Side-chain replacements in a nanobody against a DUF1870 protein

The target is a DUF1870 domain-containing protein from Halomonadaceae.

Target sequence: MNAKELQALRKMLMLDVSEAAEIIGGVSKRSWQYWEAGRSPVPDDVEDKMLGLLTQRQYLMDEIEAKLDKEGDTISVPFYVHHAEFSEANPGKGILPWRISQSVAAELYANNLVNLK

Starting nanobody, numbered sequentially along the chain: AVQLQASGGGFVQPGGSLRLSCAASGFTDSITAVGWFRQAPGKEREFVSAITTLFGSTYYADSVKGRFTISRDNSKNTVYLQMNSLRAEDTATYYCAAILVFRGRITDESAYDYWGQGTQVTVSS

Modelled complex:
């Protein structure tokens, strides 16, 4: 994984640099910024974690798309602007599930497959 | 490396129940899903059930829906398959498997990176 690929995946997952640095990297914001700038190589464990989150994102995409196929009508999916709203609806889930849920909802809306609520 | 240990197989009468366990060890933090597959003699290995590790979403083959339940205990790194209302056609070797990273379907055996040893389930009168 190169620097541009890391940054692209972080943005597609809707993660802030500080969130990615802390939760995925276990490092300072500055260390993460060095990876995205190409000043230091992306660690293999960080690459693996990022690819795992993409896999989890794909599972959620597939789950919602399966519901669309069954219903035949446009459905609404929640878009949680704030983590607190997500946590209330999804007890025990943290930042990563919240951000993946935002990323998936936005893509499905952009593809005219769902409305947001 | 990840190691998977499937257990809980046995001999049971039709209509009976068994609970299979899949214990994961090694670098388990990277597991994104755990699945169960089965293979009867002379047949292709087929998907049974799966669970994702982040959202806890569950998947079932049509042949087992309503009879089998997959669940996960994160504190023990163990996935369970509760099998109820067992039938003769459920007789097979059951394998648990794990996905680390894959862009395929959770129902496809090619998506699974690590495989446990099988546990035999025999349903007979």
């Amino acid at each position: 994984m190169n620097a541009k690929e890391l940054q692209a995946l972080r943005k597609m997952l809707m993660l802030d640099v500080s969130e990615a640095a802390e939760i995925i990297g276990g490092v300072s914001k500055r260390s993460w910024q060095y990876w995205e700038a190409g000043r230091s190589p992306v660690p293999d464990d960080v690459e693996d974690k990022m690819l795992g989150l993409l896999t989890q994102r794909q599972y959620l995409m597939d789950e919602i798309e399966a519901k669309l196929d069954k219903e035949g009508d446009t459905i609404s999916v929640p878009f949680y602007v704030h983590h607190a709203e997500f946590s209330e609806a999804n007890p025990g889930k943290g930042i990563l599930p919240w951000r993946i849920s935002q990323s998936v909802a936005a893509e499905l809306y952009a593809n005219n497959l769902v409305n947001l609520k | 490396a990840v190691q998977l240990q499937a257990s809980g197989g046995g001999f049971v009468q039709p209509g009976g129940s068994l609970r299979l366990s899949c214990a994961a060890s090694g670098f388990t933090d990277s597991i994104t899903a755990v699945g169960w597959f089965r293979q009867a003699p002379g047949k292709e290995r087929e998907f049974v059930s799966a669970i994702t590790t982040l959202f806890g979403s569950t998947y079932y083959a049509d042949s087992v829906k309503g009879r089998f339940t997959i669940s996960r205990d994160n504190s023990k790194n163990t996935v369970y398959l509760q099998m109820n209302s067992l039938r003769a056609e459920d007789t097979a070797t059951y394998y648990c498997a794990a996905i680390l990273v894959f862009r395929g379907r959770i129902t496809d055996e090619s998506a699974y990176d690590y495989w446990g040893q099988g546990t035999q389930v025999t349903v007979s009168s």

All structures and binding effects described here are computed, not measured.

1. T52F with F55M: a probable impairment of predicted binding relative to the reference, meaning the best design so far, here the starting nanobody. In the reference's CDR2, T52 rests against target Y59, and F55 covers target L60, P97 and I100. The variant has no reliable modelled pose. Crowding at position 52 or loss of the ring at 55 could be responsible.

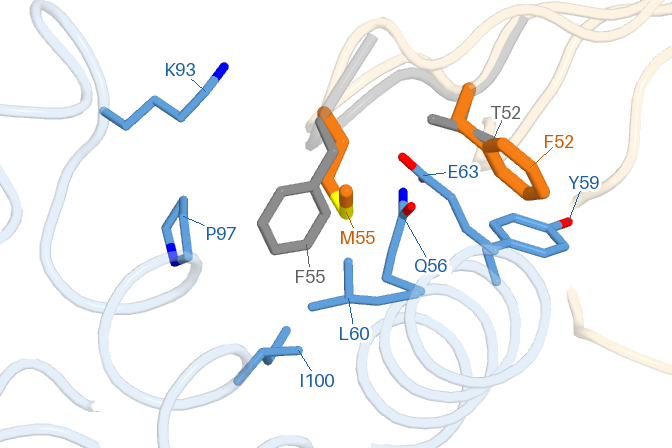
T52F and F55M laid onto the reference pose, with old side chains gray, new ones orange, and target residues, including Y59, L60, P97 and I100, blue. Dashes in these pictures mark polar contacts in a single prediction; the description keeps to bonds found in a majority of the models.

2. The F55L, I99L variant is classified as reducing predicted affinity. It removes the same ring and alters a CDR3 residue that only grazes target Y59. Its new contacts are uncertain, but leucine at 55 may cover the target's hydrophobic patch less fully than phenylalanine. The reference stands.

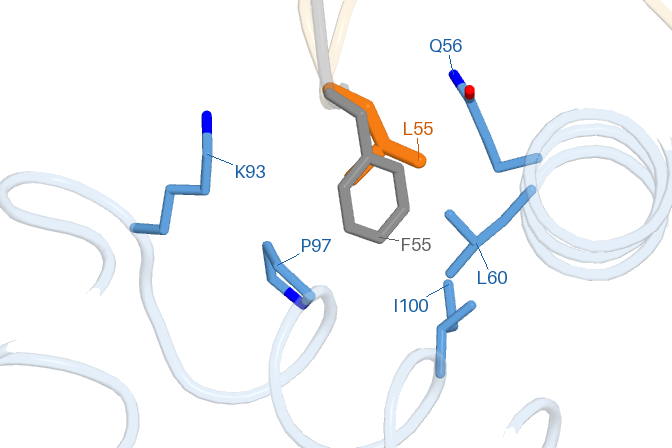
F55L laid onto the reference pose, with target L60, P97 and I100.

3. The F102S, R105P variant is predicted to perform better than the reference, and takes its place. Binder residue 102 hydrogen-bonds to target T55 through its backbone both before and after, while residue 105 has no steady contact in either form. The contacts therefore do not explain the gain.

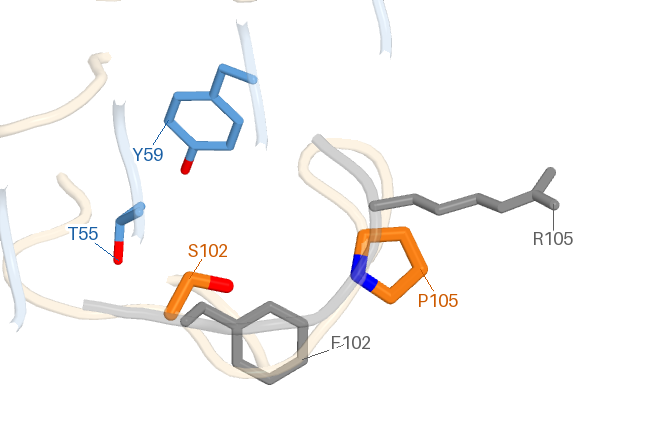
F102S and R105P, with target T55 and Y59.

4. With S57R, predicted target engagement is greatly reduced. Binder S57 hydrogen-bonds to target E63, and the variant cannot be placed with confidence. Arginine might seem a natural partner for glutamate, but the site may have room only for a short side chain. Serine stays.

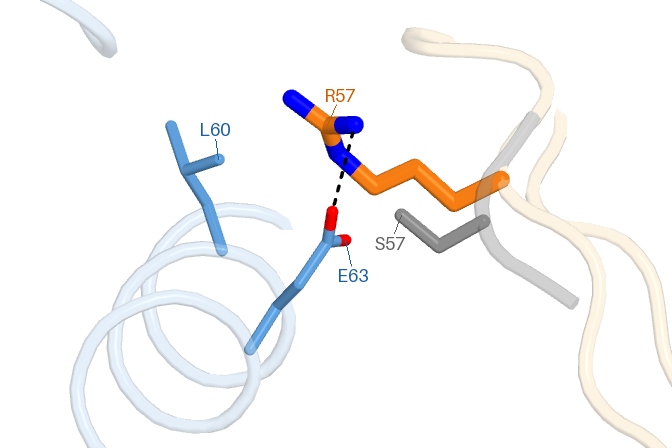
S57R, with target L60 and E63.

5. All told, the I99P variant is expected to bind about as well as the reference, and is not kept. Either side chain only brushes target Y59. Binder D29 gains a salt bridge to target K49 and binder T32 a hydrogen bond to target Y59, while binder V101 leaves target L51. These shifts may offset one another.

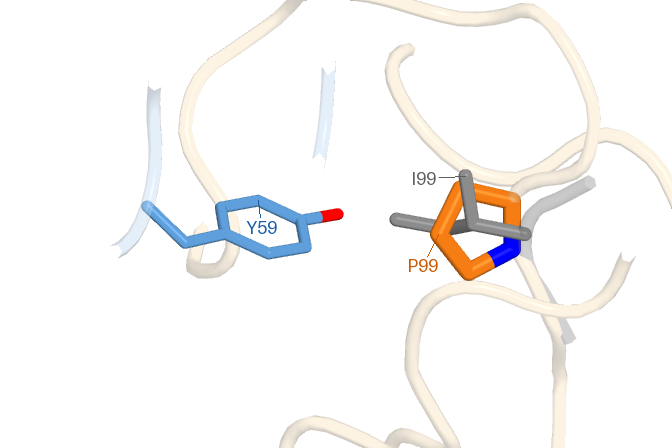
I99P, with target Y59.

6. I99L with L100R: a probable improvement in predicted binding, and both are carried forward. Binder L99 now packs against target Y59. Binder L100 scarcely reaches target G52, whereas R100 forms a salt bridge with target D48. Closer packing and complementary charge may both help, though this pair does not separate them.

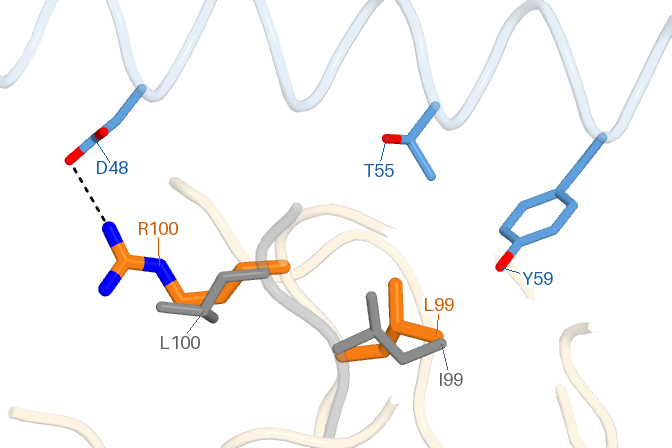
I99L and L100R, with target D48, T55 and Y59.

7. The S102R, D113Q variant is classified as sharply reducing predicted affinity, and is dropped. In the reference, the S102 backbone bonds to target T55, and binder D113 has no lasting target contact. Without a dependable pose for the variant, the cause remains open.

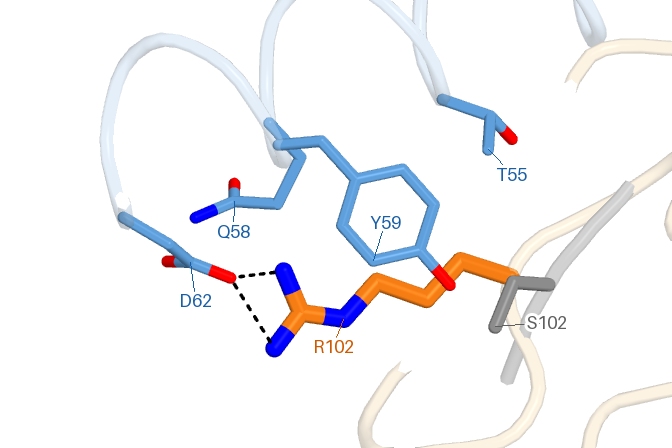
S102R, with target T55, Q58, Y59 and D62.

8. The D29S variant is predicted to perform on par with the reference, which is retained. Aspartate and serine alike only skim target K49, suggesting that a negative charge at this CDR1 position contributes little.

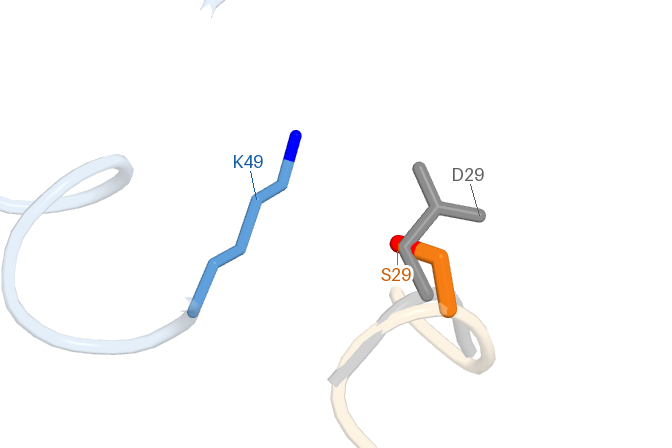
D29S, with target K49.

9. With Y59F in the binder, predicted target engagement is greatly improved, giving a new reference. The binder's tyrosine hardly meets the target's own Y59, but phenylalanine packs against target Y59, D62 and E63. Removing the hydroxyl plausibly lets the ring settle closer without burying a polar group. Binder S57 also gains packing against target E63, while framework K65 comes near target K70, a potentially repulsive pairing.

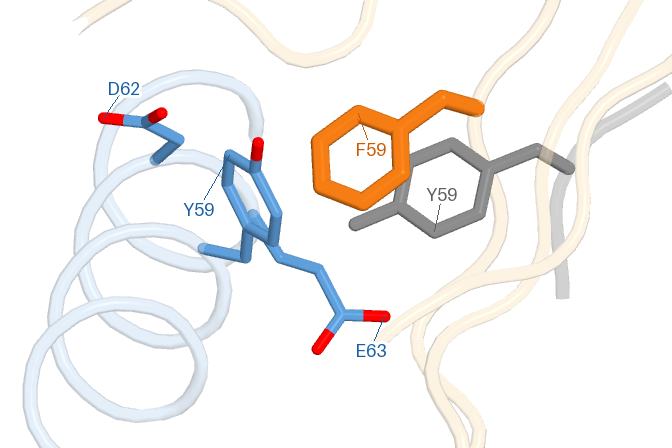
Binder Y59F, with target Y59, D62 and E63.

10. The R100N variant is expected to bind much more weakly, so arginine stays. Asparagine, shorter and uncharged, loses the salt bridge to target D48 and finds no stable partner. Binder T32 also shifts its packing from target Y59 to G52. This single replacement suggests that the salt bridge is an important anchor.

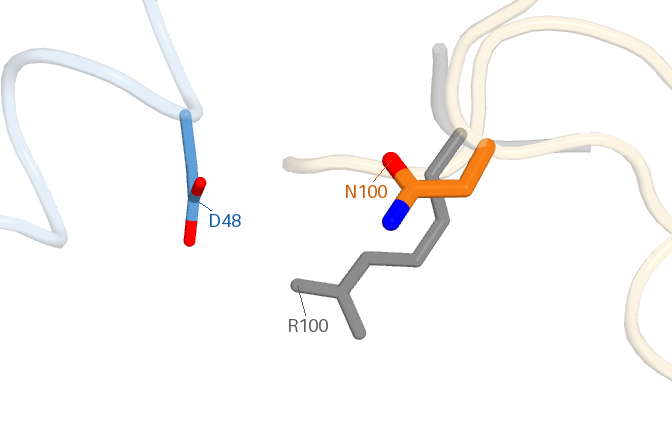
R100N, with target D48.

11. T52Y with L54N: probably a large impairment of predicted binding, and neither is kept. In the reference, T52 lies against target Y59, while binder L54 packs against target Q56 and P97 and makes a backbone hydrogen bond to that glutamine. No trustworthy pose emerges for the variant. Added bulk at 52 and lost hydrophobic surface at 54 are both plausible causes.

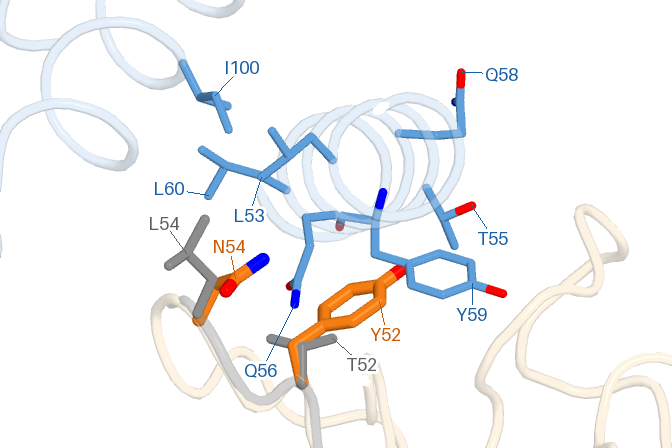
T52Y and L54N laid onto the reference pose, with target Q56, Y59 and L60.

12. The F55Y, S102Y variant is classified as roughly neutral for predicted affinity, leaving the reference unchanged. Binder Y55 keeps target L60 and P97, trades I100 for F86, and adds backbone hydrogen bonds to target Q56 and K93. Binder Y102 keeps its backbone bond, packs against target T55, Q58 and Y59, and hydrogen-bonds to target D62. Among other shifts, however, binder R100 loses its salt bridge and binder T32 its packing against target Q56 and Y59. The new contacts seem to be paid for with old ones.

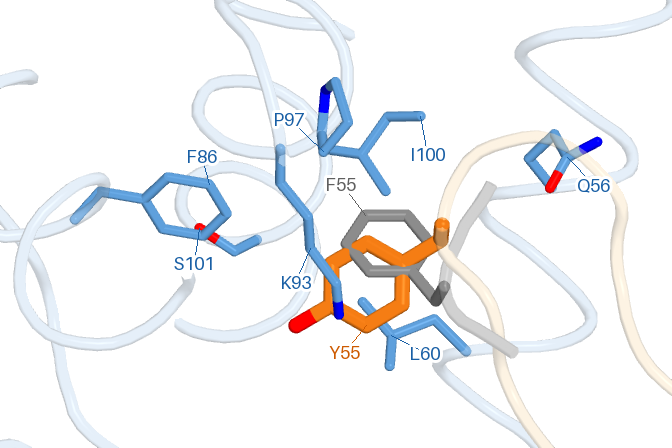
F55Y, with target Q56, L60, F86, K93, P97 and I100.

13. The S102Y, I106E variant is predicted to perform far worse than the reference, and is set aside. Binder I106 normally lies against target Y59, and the variant's pose is unresolved. Since Y102 is tolerated in variant 12, suspicion falls on the glutamate, which puts a charge at a hydrophobic contact, though it is not tested alone.

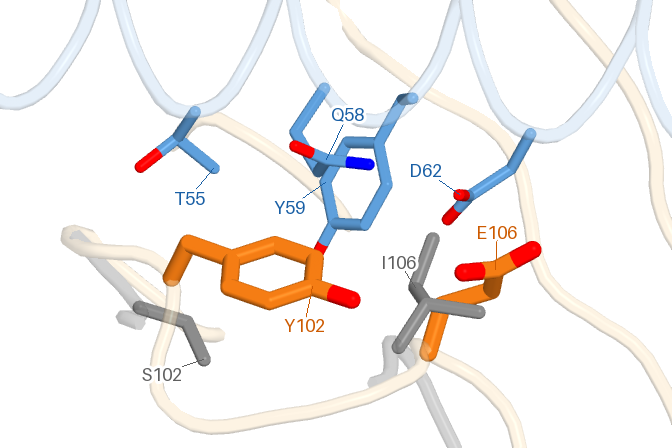
S102Y and I106E, with target T55, Q58, Y59 and D62.

14. With T32Q and T52F, predicted target engagement falls far below that of the reference, which stands. Binder T32, in CDR1, nestles against target T55, Q56 and Y59 and bonds to Q56 through its backbone, and binder T52 also meets target Y59. The variant yields no convincing pose, perhaps because larger side chains cannot fit so close to the target helix.

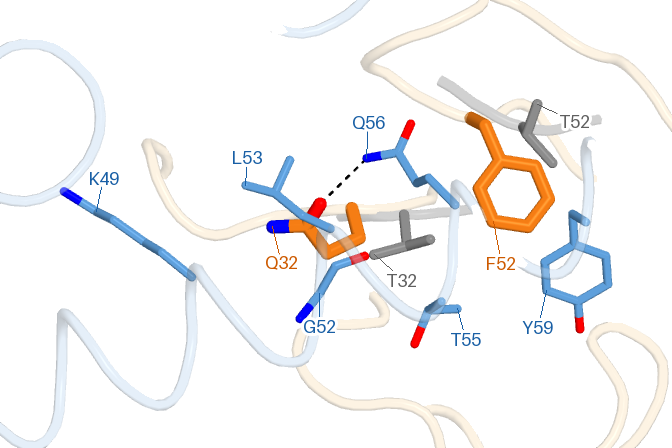
T32Q and T52F, with target T55, Q56 and Y59.

15. All told, the F59R variant is expected to bind much more weakly, so phenylalanine stays. The ring's packing against target Y59, D62 and E63 disappears, and arginine makes no persistent contact. Despite its acidic residues, this patch appears to favor a nonpolar ring over a positive charge.

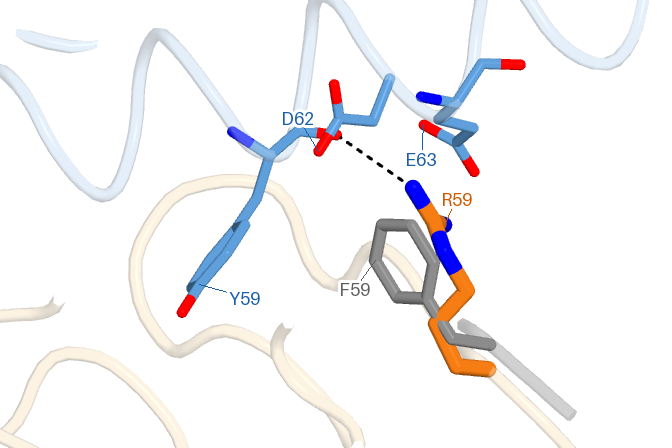
F59R, with target Y59, D62 and E63.

16. T32H with I106Q: probably a severe impairment of predicted binding, and the reference holds. Both original residues pack against target Y59, and their replacements cannot be positioned reliably. Histidine may be too bulky at 32, or glutamine too polar at 106, consistent with variants 14 and 13.

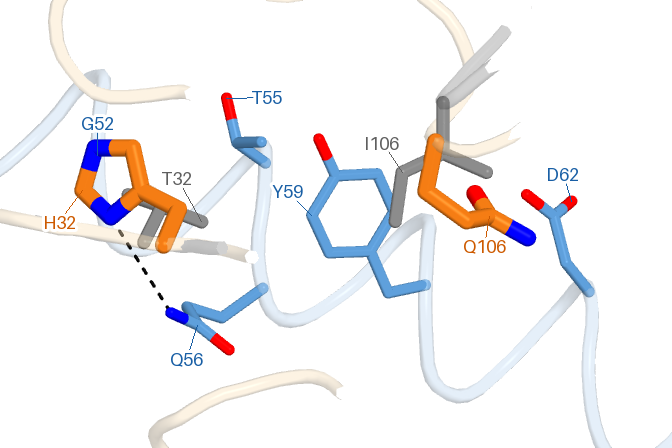
T32H and I106Q, with target T55, Q56, Y59 and D62.

17. The F55M, F59Y variant is classified as strongly reducing predicted affinity, and is not adopted. Binder M55 keeps target P97 and I100 and gains a backbone bond to K93, but loses L60. Binder Y59 packs against target Y59 and bonds to its backbone, but loses target D62 and E63. Binder T32 and S57 also lose some of their earlier packing. Reversing variant 9 probably explains much of the drop, though methionine may contribute.

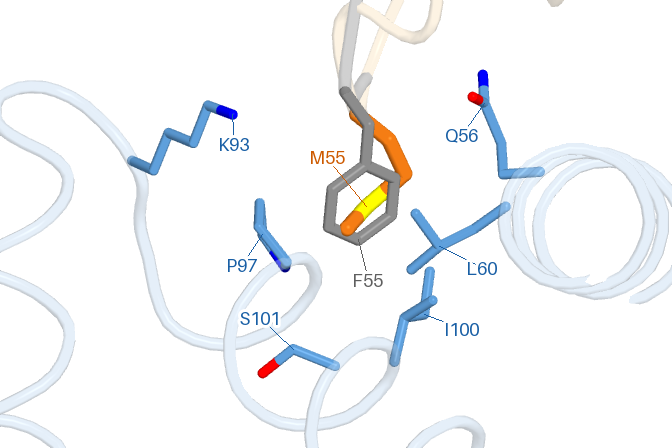
F55M, with target L60, K93, P97 and I100.

The best design overall is variant 9, which carries Y59F, I99L, L100R, F102S and R105P. It has a confidently modelled interface and is predicted to bind far better than the start.

Final sequence: AVQLQASGGGFVQPGGSLRLSCAASGFTDSITAVGWFRQAPGKEREFVSAITTLFGSTFYADSVKGRFTISRDNSKNTVYLQMNSLRAEDTATYYCAALRVSRGPITDESAYDYWGQGTQVTVSS

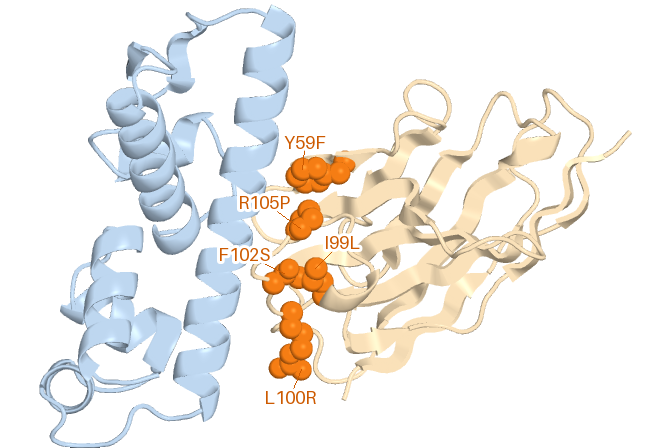
The whole final complex, with the target pale blue, the binder pale orange, and side chains that differ from the start as orange spheres.

The predictions favor a binder that surrounds target Y59 with uncharged side chains, here T32, T52, F59, L99 and I106. Single replacements give the clearest support to phenylalanine at binder position 59, arginine at 100 to pair with target D48, and a small hydrogen-bonding serine at 57 facing target E63. Paired replacements suggest, less firmly, compact residues at binder positions 32 and 52, hydrophobic ones at 54 and 106, and an aromatic ring at 55 over target L60 and P97. Hydrogen bonds to target T55 and Q56, mostly from the binder's backbone, and binder V101 against target L51 complete the interface.

The predictions disfavor tyrosine or arginine at binder position 59, arginine at 57 and asparagine at 100, and probably also bulk at 32 or 52 and polar residues at 106. An acidic neighbor on the target is not by itself a reason to add arginine, since the side chain must also fit.